# Nanobody mutations against a Paenibacillus larvae metalloendopeptidase

The nanobody covered a partly hydrophobic helical surface and the adjoining C-terminal tail of its target, an anthrax toxin lethal factor-related metalloendopeptidase from Paenibacillus larvae. All structures and binding effects described here came from computational prediction, not laboratory measurement.

Target sequence, possibly a single domain: MKLYTLFHEFGHTVDHLLFDNISLEEEFSEIYEEEKDKITIEDYIKIDSEEFFAGIFGYLYSPYPQIREQIQREAPKTCEFIKNLVENYQPDESTEAA

Starting nanobody: QVQLVESGGGVVQPGRSLRLSCAASGSNFYSVEMGWYRQAPGKQRELVASILSIVDKINYADSVKGRFTISRDNSKNTMYLQMNSLKPEDTAVYYCYAIVVVRGPGGKIHSGDYWGQGTQVTVSS

Folding the sequences together gives this model.
Amino acid sequence: MKLYTLFHEFGHTVDHLLFDNISLEEEFSEIYEEEKDKITIEDYIKIDSEEFFAGIFGYLYSPYPQIREQIQREAPKTCEFIKNLVENYQPDESTEAA
Amino acid sequence: QVQLVESGGGVVQPGRSLRLSCAASGSNFYSVEMGWYRQAPGKQRELVASILSIVDKINYADSVKGRFTISRDNSKNTMYLQMNSLKPEDTAVYYCYAIVVVRGPGGKIHSGDYWGQGTQVTVSS
């Protein structure tokens, strides 16, 4: 498995499981529409807001500094949105047993 | 398939310490989040501590802050909970959990959450 593919799937997991499909909410959809055509790194992730969230997540937390710097330059609002989600994440304080 | 196995529970006196371990086994998986929940009789399962793996962000329940420390050893796929200054109120079954990304058959990638069977911690004089 390529390292980027793994981080891309982490992005989907964060979106879907930790933040309850936040990439589909209006606030993120507006950021996606604003920034989707400003990135140069990959075309596939522009296809919808879910893939954009996951793809930018993967580049933002990539181990390669040049890629992290590039994506923050190209999609700063998306990167800040994701960073704020991660920094403020709190797991559920209680749960019904699975 | 991912399996989580807890160990280290037992019966101890108030003020003593225990260290819980959670070993994650399986192939082709990576943790997004790992943590500990506990459940006392008649109560909901409640968060104790968690680690969001990508940035090592740790959260603790208020009731355990300063007494419990969560940590992990990525080389062994093992998470630990050091429980100091134990109180009778800490008596519960402790469950580890993980949210993971798994590479399945045919190279397909999916995510899921997993729970261990639990380990009993009893703090009693």

Numbering runs sequentially along each chain rather than following an antibody scheme. Each mutant was made from the best nanobody so far, the incumbent, and compared with it.

## E to D at position 33, R to I at position 103

The D33/I103 mutant on the target: a probable impairment, by prediction. Binder E33 in CDR1 had hydrogen-bonded to target Y89, and R103 in CDR3 had rested against target M1. Aspartate may have been too short for that bond, but the mutant could not be placed reliably.

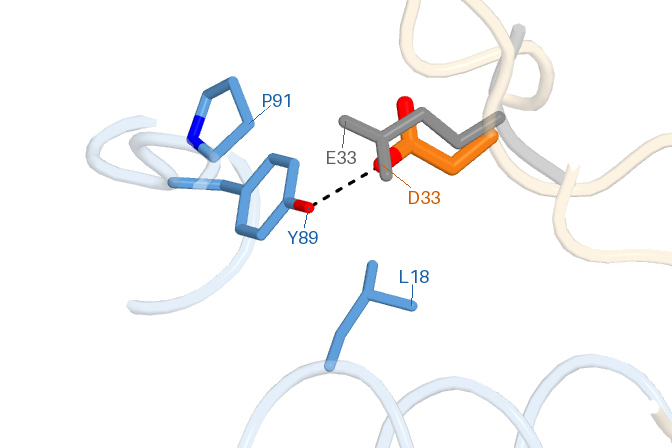
E to D at position 33 near target L18, Y89 and P91, with the old side chain gray, the new one orange and target residues blue. Here and below, any dashes link polar atoms that lie close in one sampled model; the discussion ignores those that don't recur across predictions.

## Y to K at position 30, S to R at position 50

The K30/R50 mutant versus the incumbent in predicted binding: a large advantage to the incumbent. Binder Y30 in CDR1 had lain against target L6 and F10, while S50 in CDR2 had grazed target P91. No dependable complex emerged, perhaps because both mutations brought long, charged side chains to nonpolar partners.

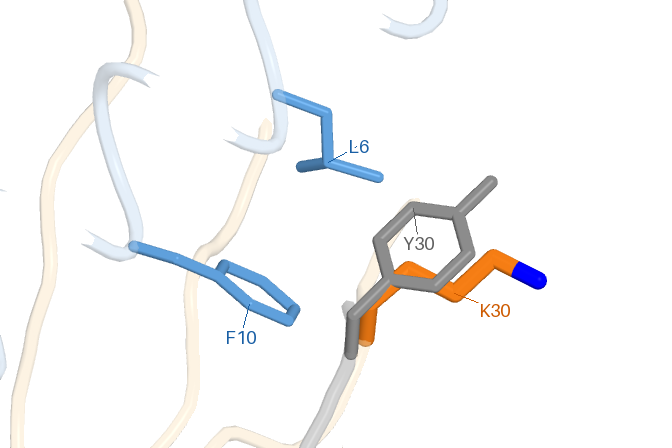
Y to K at position 30, with target L6 and F10.

## E to Q at position 33, S to I at position 111

With Q33 and I111, binding dropped sharply, per the model. The original residues had hydrogen-bonded to target Y89 and, from CDR3, to target T13, respectively. Glutamine removed a charge and isoleucine a hydroxyl, but the mutant's placement was too uncertain to show which mattered.

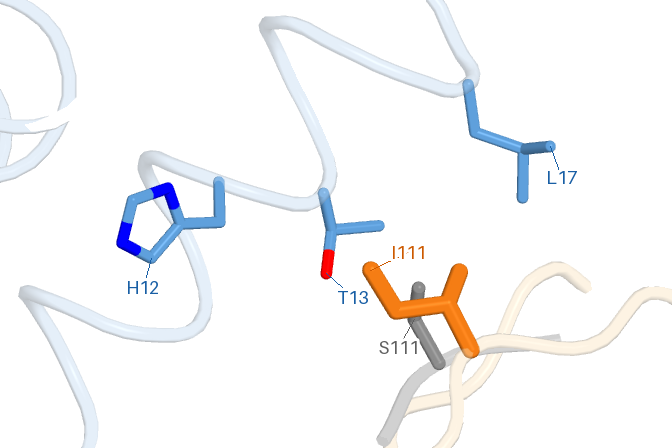
S to I at position 111, with target H12, T13 and L17.

## Y to V at position 30, S to Y at position 31

The V30/Y31 mutant on the target: a probable wash, as modelled. Valine kept the tyrosine's contacts with target L6 and F10, suggesting that a smaller hydrophobic residue could serve in this pairing. Binder Y31 only brushed target F10, as serine had, and binder V101 gained contact with target T13.

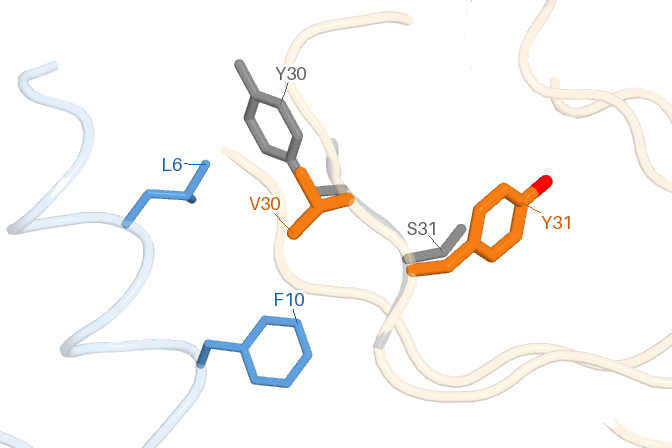
Y to V at position 30 and S to Y at position 31, with target L6 and F10.

## S to E at position 111, D to R at position 113

The E111/R113 mutant versus the incumbent in predicted binding: advantage to the mutant, which became the new incumbent. Binder S111 had reached only target T13. Glutamate kept that hydrogen bond, added one to target H16, and lay along target H16 and L17. Neither residue at CDR3 position 113 held a steady contact, and binder V32 lost target L18. Glutamate's longer reach was a plausible explanation, although its effect was not isolated.

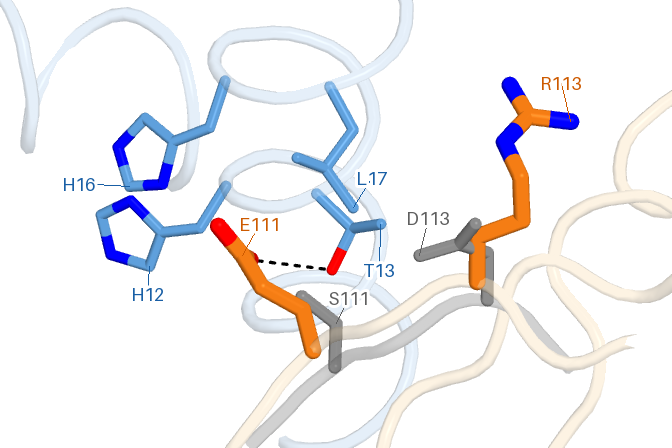
S to E at position 111 and D to R at position 113, with target H12, T13, H16 and L17.

## V to M at position 101, I to K at position 109

With M101 and K109 in CDR3, modelled binding held steady, and the incumbent stayed. Methionine kept the valine's contact with target E9 but traded target F10 for T13. Lysine lay against target E9, as isoleucine had, and added a salt bridge, while binder V32 regained target L18. These gains may have been offset by leaving the aromatic ring of target F10.

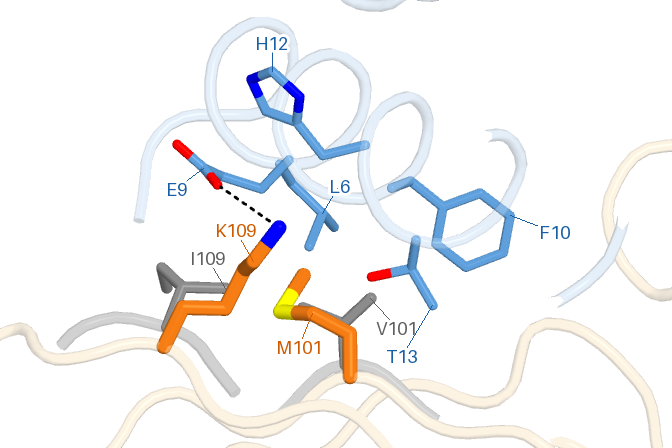
V to M at position 101 and I to K at position 109, with target L6, E9, F10, H12 and T13.

## S to N at position 50, R to I at position 103

The N50/I103 mutant on the target: a predicted improvement, and both mutations were carried forward. Asparagine settled against target P91, which serine had only skimmed. Binder R103 had by now only a marginal contact with target T5, whereas isoleucine met target M1, a suitably nonpolar partner. Closer fit at either site may have outweighed the loss of binder I54's contact with target F7 and binder N59's with target P91.

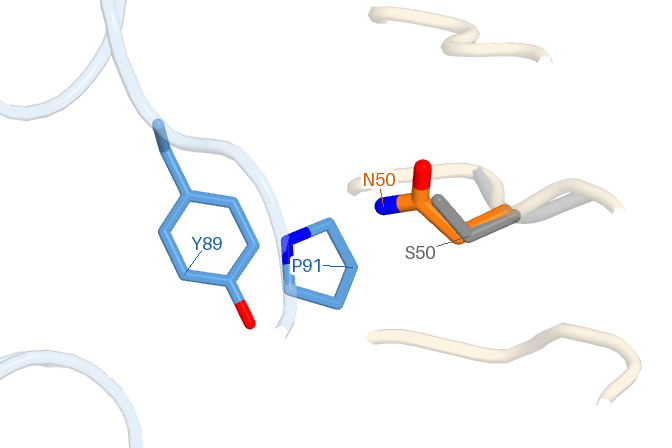
S to N at position 50, with target Y89 and P91.

## E to D at position 33, V to P at position 55

The D33/P55 mutant versus the incumbent in predicted binding: the incumbent, by a wide margin. Binder E33 had bonded to target Y89, and V55 in CDR2 had nestled against target Y61 and V86. As with the earlier aspartate mutant, no trustworthy arrangement was found. Proline, which restricts the backbone, may also have distorted CDR2.

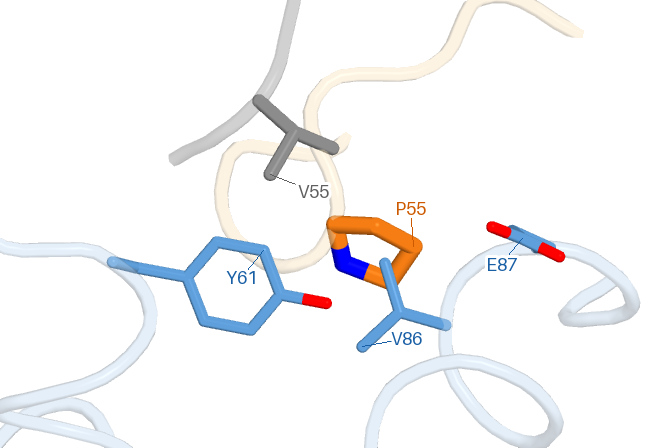
V to P at position 55, with the mutant laid onto the earlier design's pose beside target Y61, V86 and E87.

## V to A at position 100, G to D at position 104

With A100 and D104 in CDR3, binding rose, per the model, and this mutant became the incumbent. Position 100 only grazed target T13 before and after, and position 104 had no steady partner, so direct contacts did not explain the gain. Elsewhere, binder L52 and R113 picked up target Y89 and L17, respectively, while binder Q44 and K57 lost close packing with target S94 and E87. A shift in loop shape was one possibility.

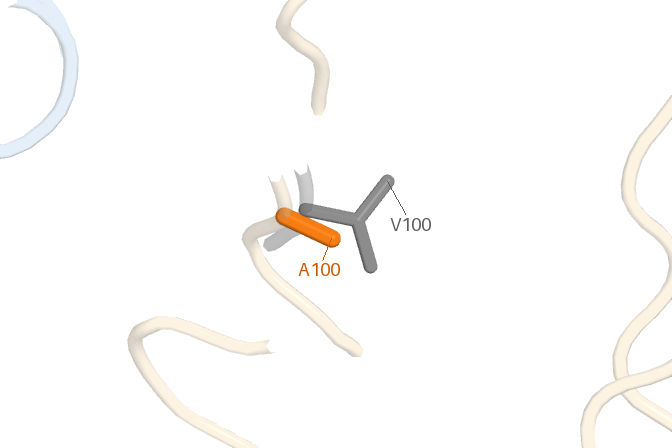
V to A at position 100, with no target residue close enough to be drawn.

## E to L at position 33, I to P at position 109

The L33/P109 mutant on the target: a predicted impairment. Leucine still touched target Y89 but could not hydrogen-bond to it, while proline kept the isoleucine's contacts with target M1 and E9. Binder N50 took up a bond to target Y89, yet framework residues Y37 and Q44 lost theirs to target D92 and S94. Glutamate may therefore have helped to seat the whole tail.

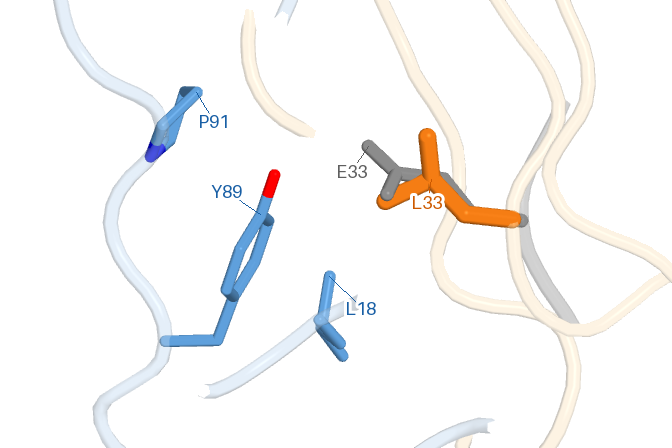
E to L at position 33, with target L18, Y89 and P91.

## Y to V at position 30, I to V at position 103

The V30/V103 mutant versus the incumbent in predicted binding: advantage to the incumbent. Binder V30 kept target F10 but this time lost L6, while V103 still reached target M1. Thinner hydrophobic coverage was a plausible cost, though the earlier tie with V30 suggested that this depended on the surrounding residues.

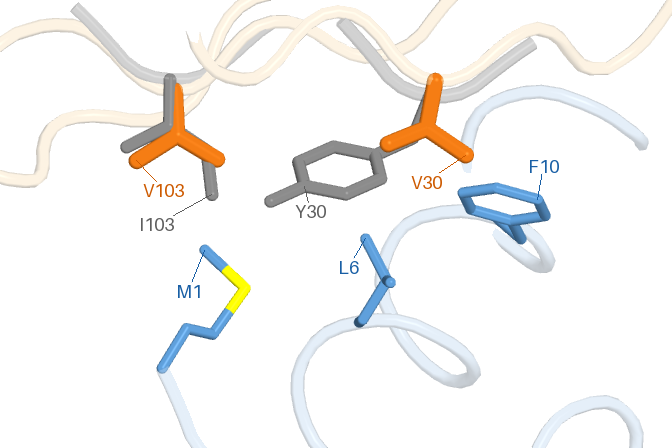
Y to V at position 30 and I to V at position 103, with target M1, L6 and F10.

## E to F at position 33, I to N at position 103

With F33 and N103, modelled binding dropped. Phenylalanine spread across target L18, Y89 and P91 but gave up the hydrogen bond to Y89. Binder Y37 again lost its bond to the target D92 backbone, and binder N50 and V55 lost target P91 and Y61. Asparagine stayed against target M1, though as a more polar partner than isoleucine. The added bulk apparently did not compensate.

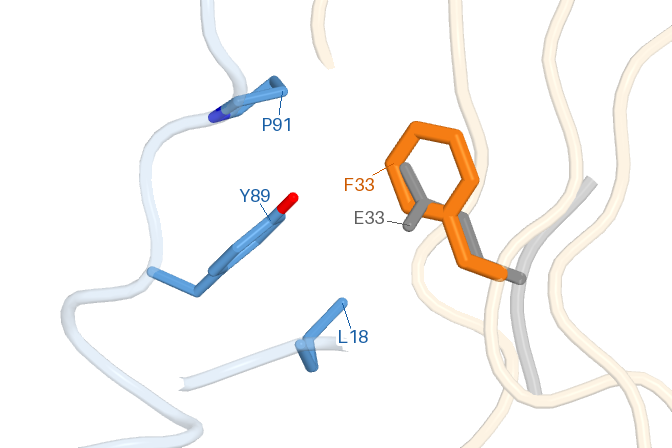
E to F at position 33, with target L18, Y89 and P91.

## K to Y at position 57, V to R at position 101

The Y57/R101 mutant on the target: a severe impairment, by prediction. Binder K57 in CDR2 had hydrogen-bonded to the backbone at target E87 and Y89, whereas tyrosine bonded to and leaned on Y89 alone. Arginine formed a salt bridge with target E9 but abandoned the valine's contacts with target L6 and F10. Either loss could have been responsible, and framework contacts with the tail also thinned.

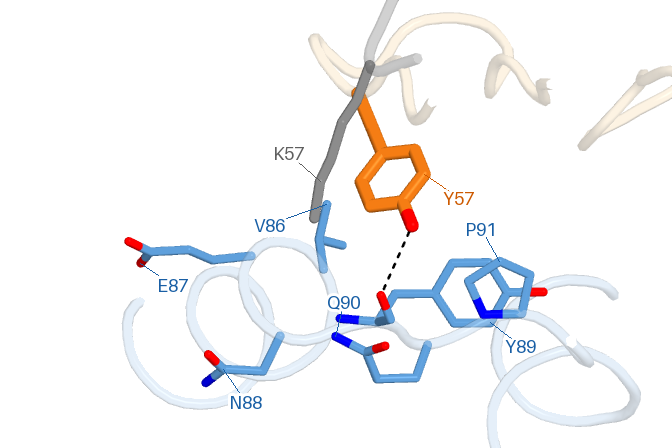
K to Y at position 57, with target V86, E87, N88, Y89, Q90 and P91.

## M to V at position 34, I to P at position 109

The V34/P109 mutant versus the incumbent in predicted binding: a tie, so neither mutation was kept. CDR1 position 34 had no steady target contact either way. Proline retained target E9 but lost M1, and binder K57 lost its bond to the target Y89 backbone. Proline's apparent tolerance here pointed toward L33 as the likelier liability in their earlier pairing.

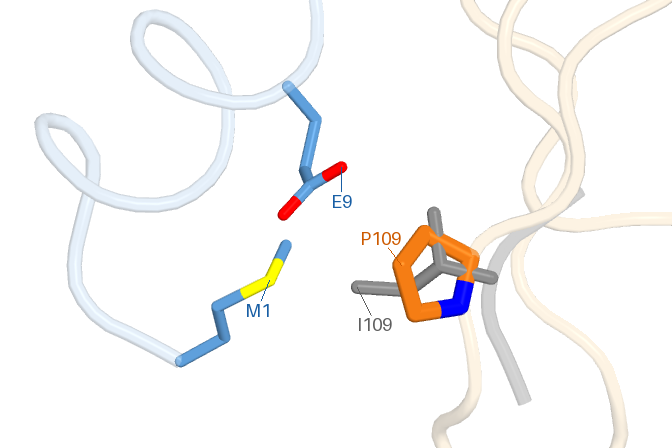
I to P at position 109, with target M1 and E9.

## Y to K at position 30, Y to E at position 97

With K30 and E97, binding fell steeply, per the model. Lysine kept target F10 but lost L6, and glutamate at the base of CDR3 gave up the tyrosine's faint contact with target P91. Binder E33 also left target Y89 for L18, with binder N50 bonding to Y89 instead. Both K30 mutants thus fared poorly in the predictions, consistent with charge being unwelcome on that nonpolar patch, although neither isolated the lysine.

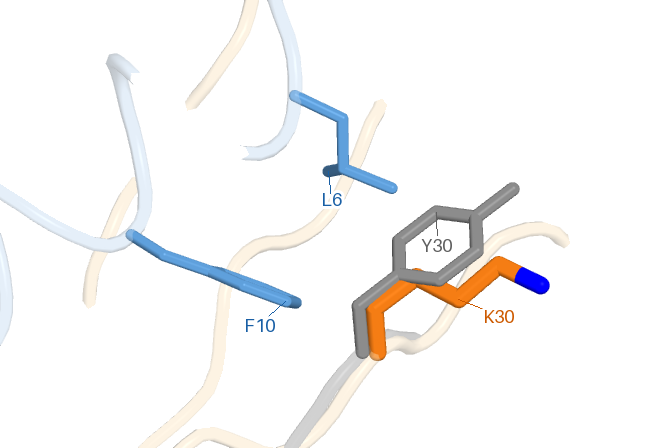
Y to K at position 30, with target L6 and F10.

## A to P at position 100, I to F at position 103

The P100/F103 mutant on the target: a large predicted impairment. Proline only brushed target T13, as alanine had, while phenylalanine met target L6 and E9 in place of M1. Binder I109 lost target E9, and binder E111 and K57 lost hydrogen bonds to target T13 and E87. A stiffer backbone or the bulkier ring may have displaced CDR3.

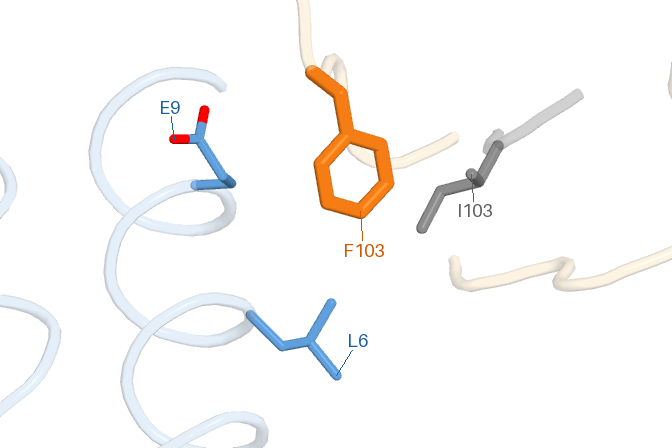
I to F at position 103, with the old binder laid onto the new pose beside target L6 and E9.

## The resulting nanobody

The best design was the incumbent carrying N50, A100, I103, D104, E111 and R113. It was predicted to bind far better than the starting nanobody, with a confidently modelled interface.

Final nanobody: QVQLVESGGGVVQPGRSLRLSCAASGSNFYSVEMGWYRQAPGKQRELVANILSIVDKINYADSVKGRFTISRDNSKNTMYLQMNSLKPEDTAVYYCYAIAVVIDPGGKIHEGRYWGQGTQVTVSS

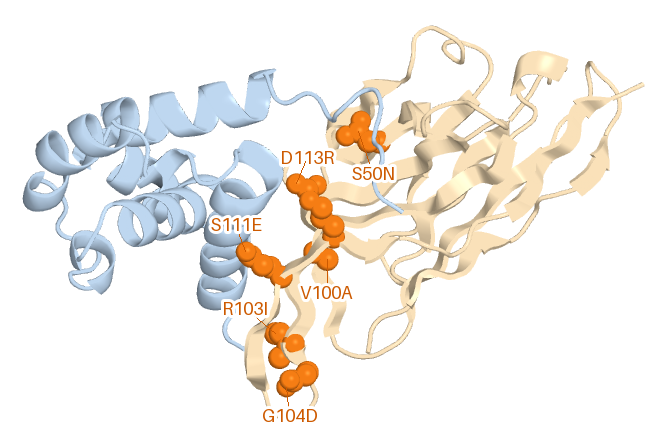
The whole final complex, with the target pale blue, the binder pale orange and side chains that differ from the start shown as orange spheres.

## What the target wanted from a binder

On the helices, the predictions favored hydrophobic cover of target L6, F10 and L18 by binder Y30, V32, I99 and V101, with I54 and V55 extending it to target F57, Y61 and V86. They favored medium-sized aliphatic residues at binder positions 103 and 109 beside target M1, though 109 appeared tolerant.

Elsewhere they favored polar side chains with enough reach: binder E33 to target Y89, K57 to the backbone at target E87 and Y89, and E111 to target T13 and H16. Binder N50 sat against target P91, and R113 ultimately bonded to the target L17 backbone. Framework residues Y37, Q44, R45, L47 and W115 held the tail, partly through backbone hydrogen bonds.

The predictions disfavored every mutant that replaced binder E33, as well as those with lysine at 30, proline at 55 or 100, or phenylalanine at 103. Salt bridges to target E9 brought no predicted gain when binder position 101 also left target F10. Because mutations always came in pairs, these preferences remained inferences about individual positions.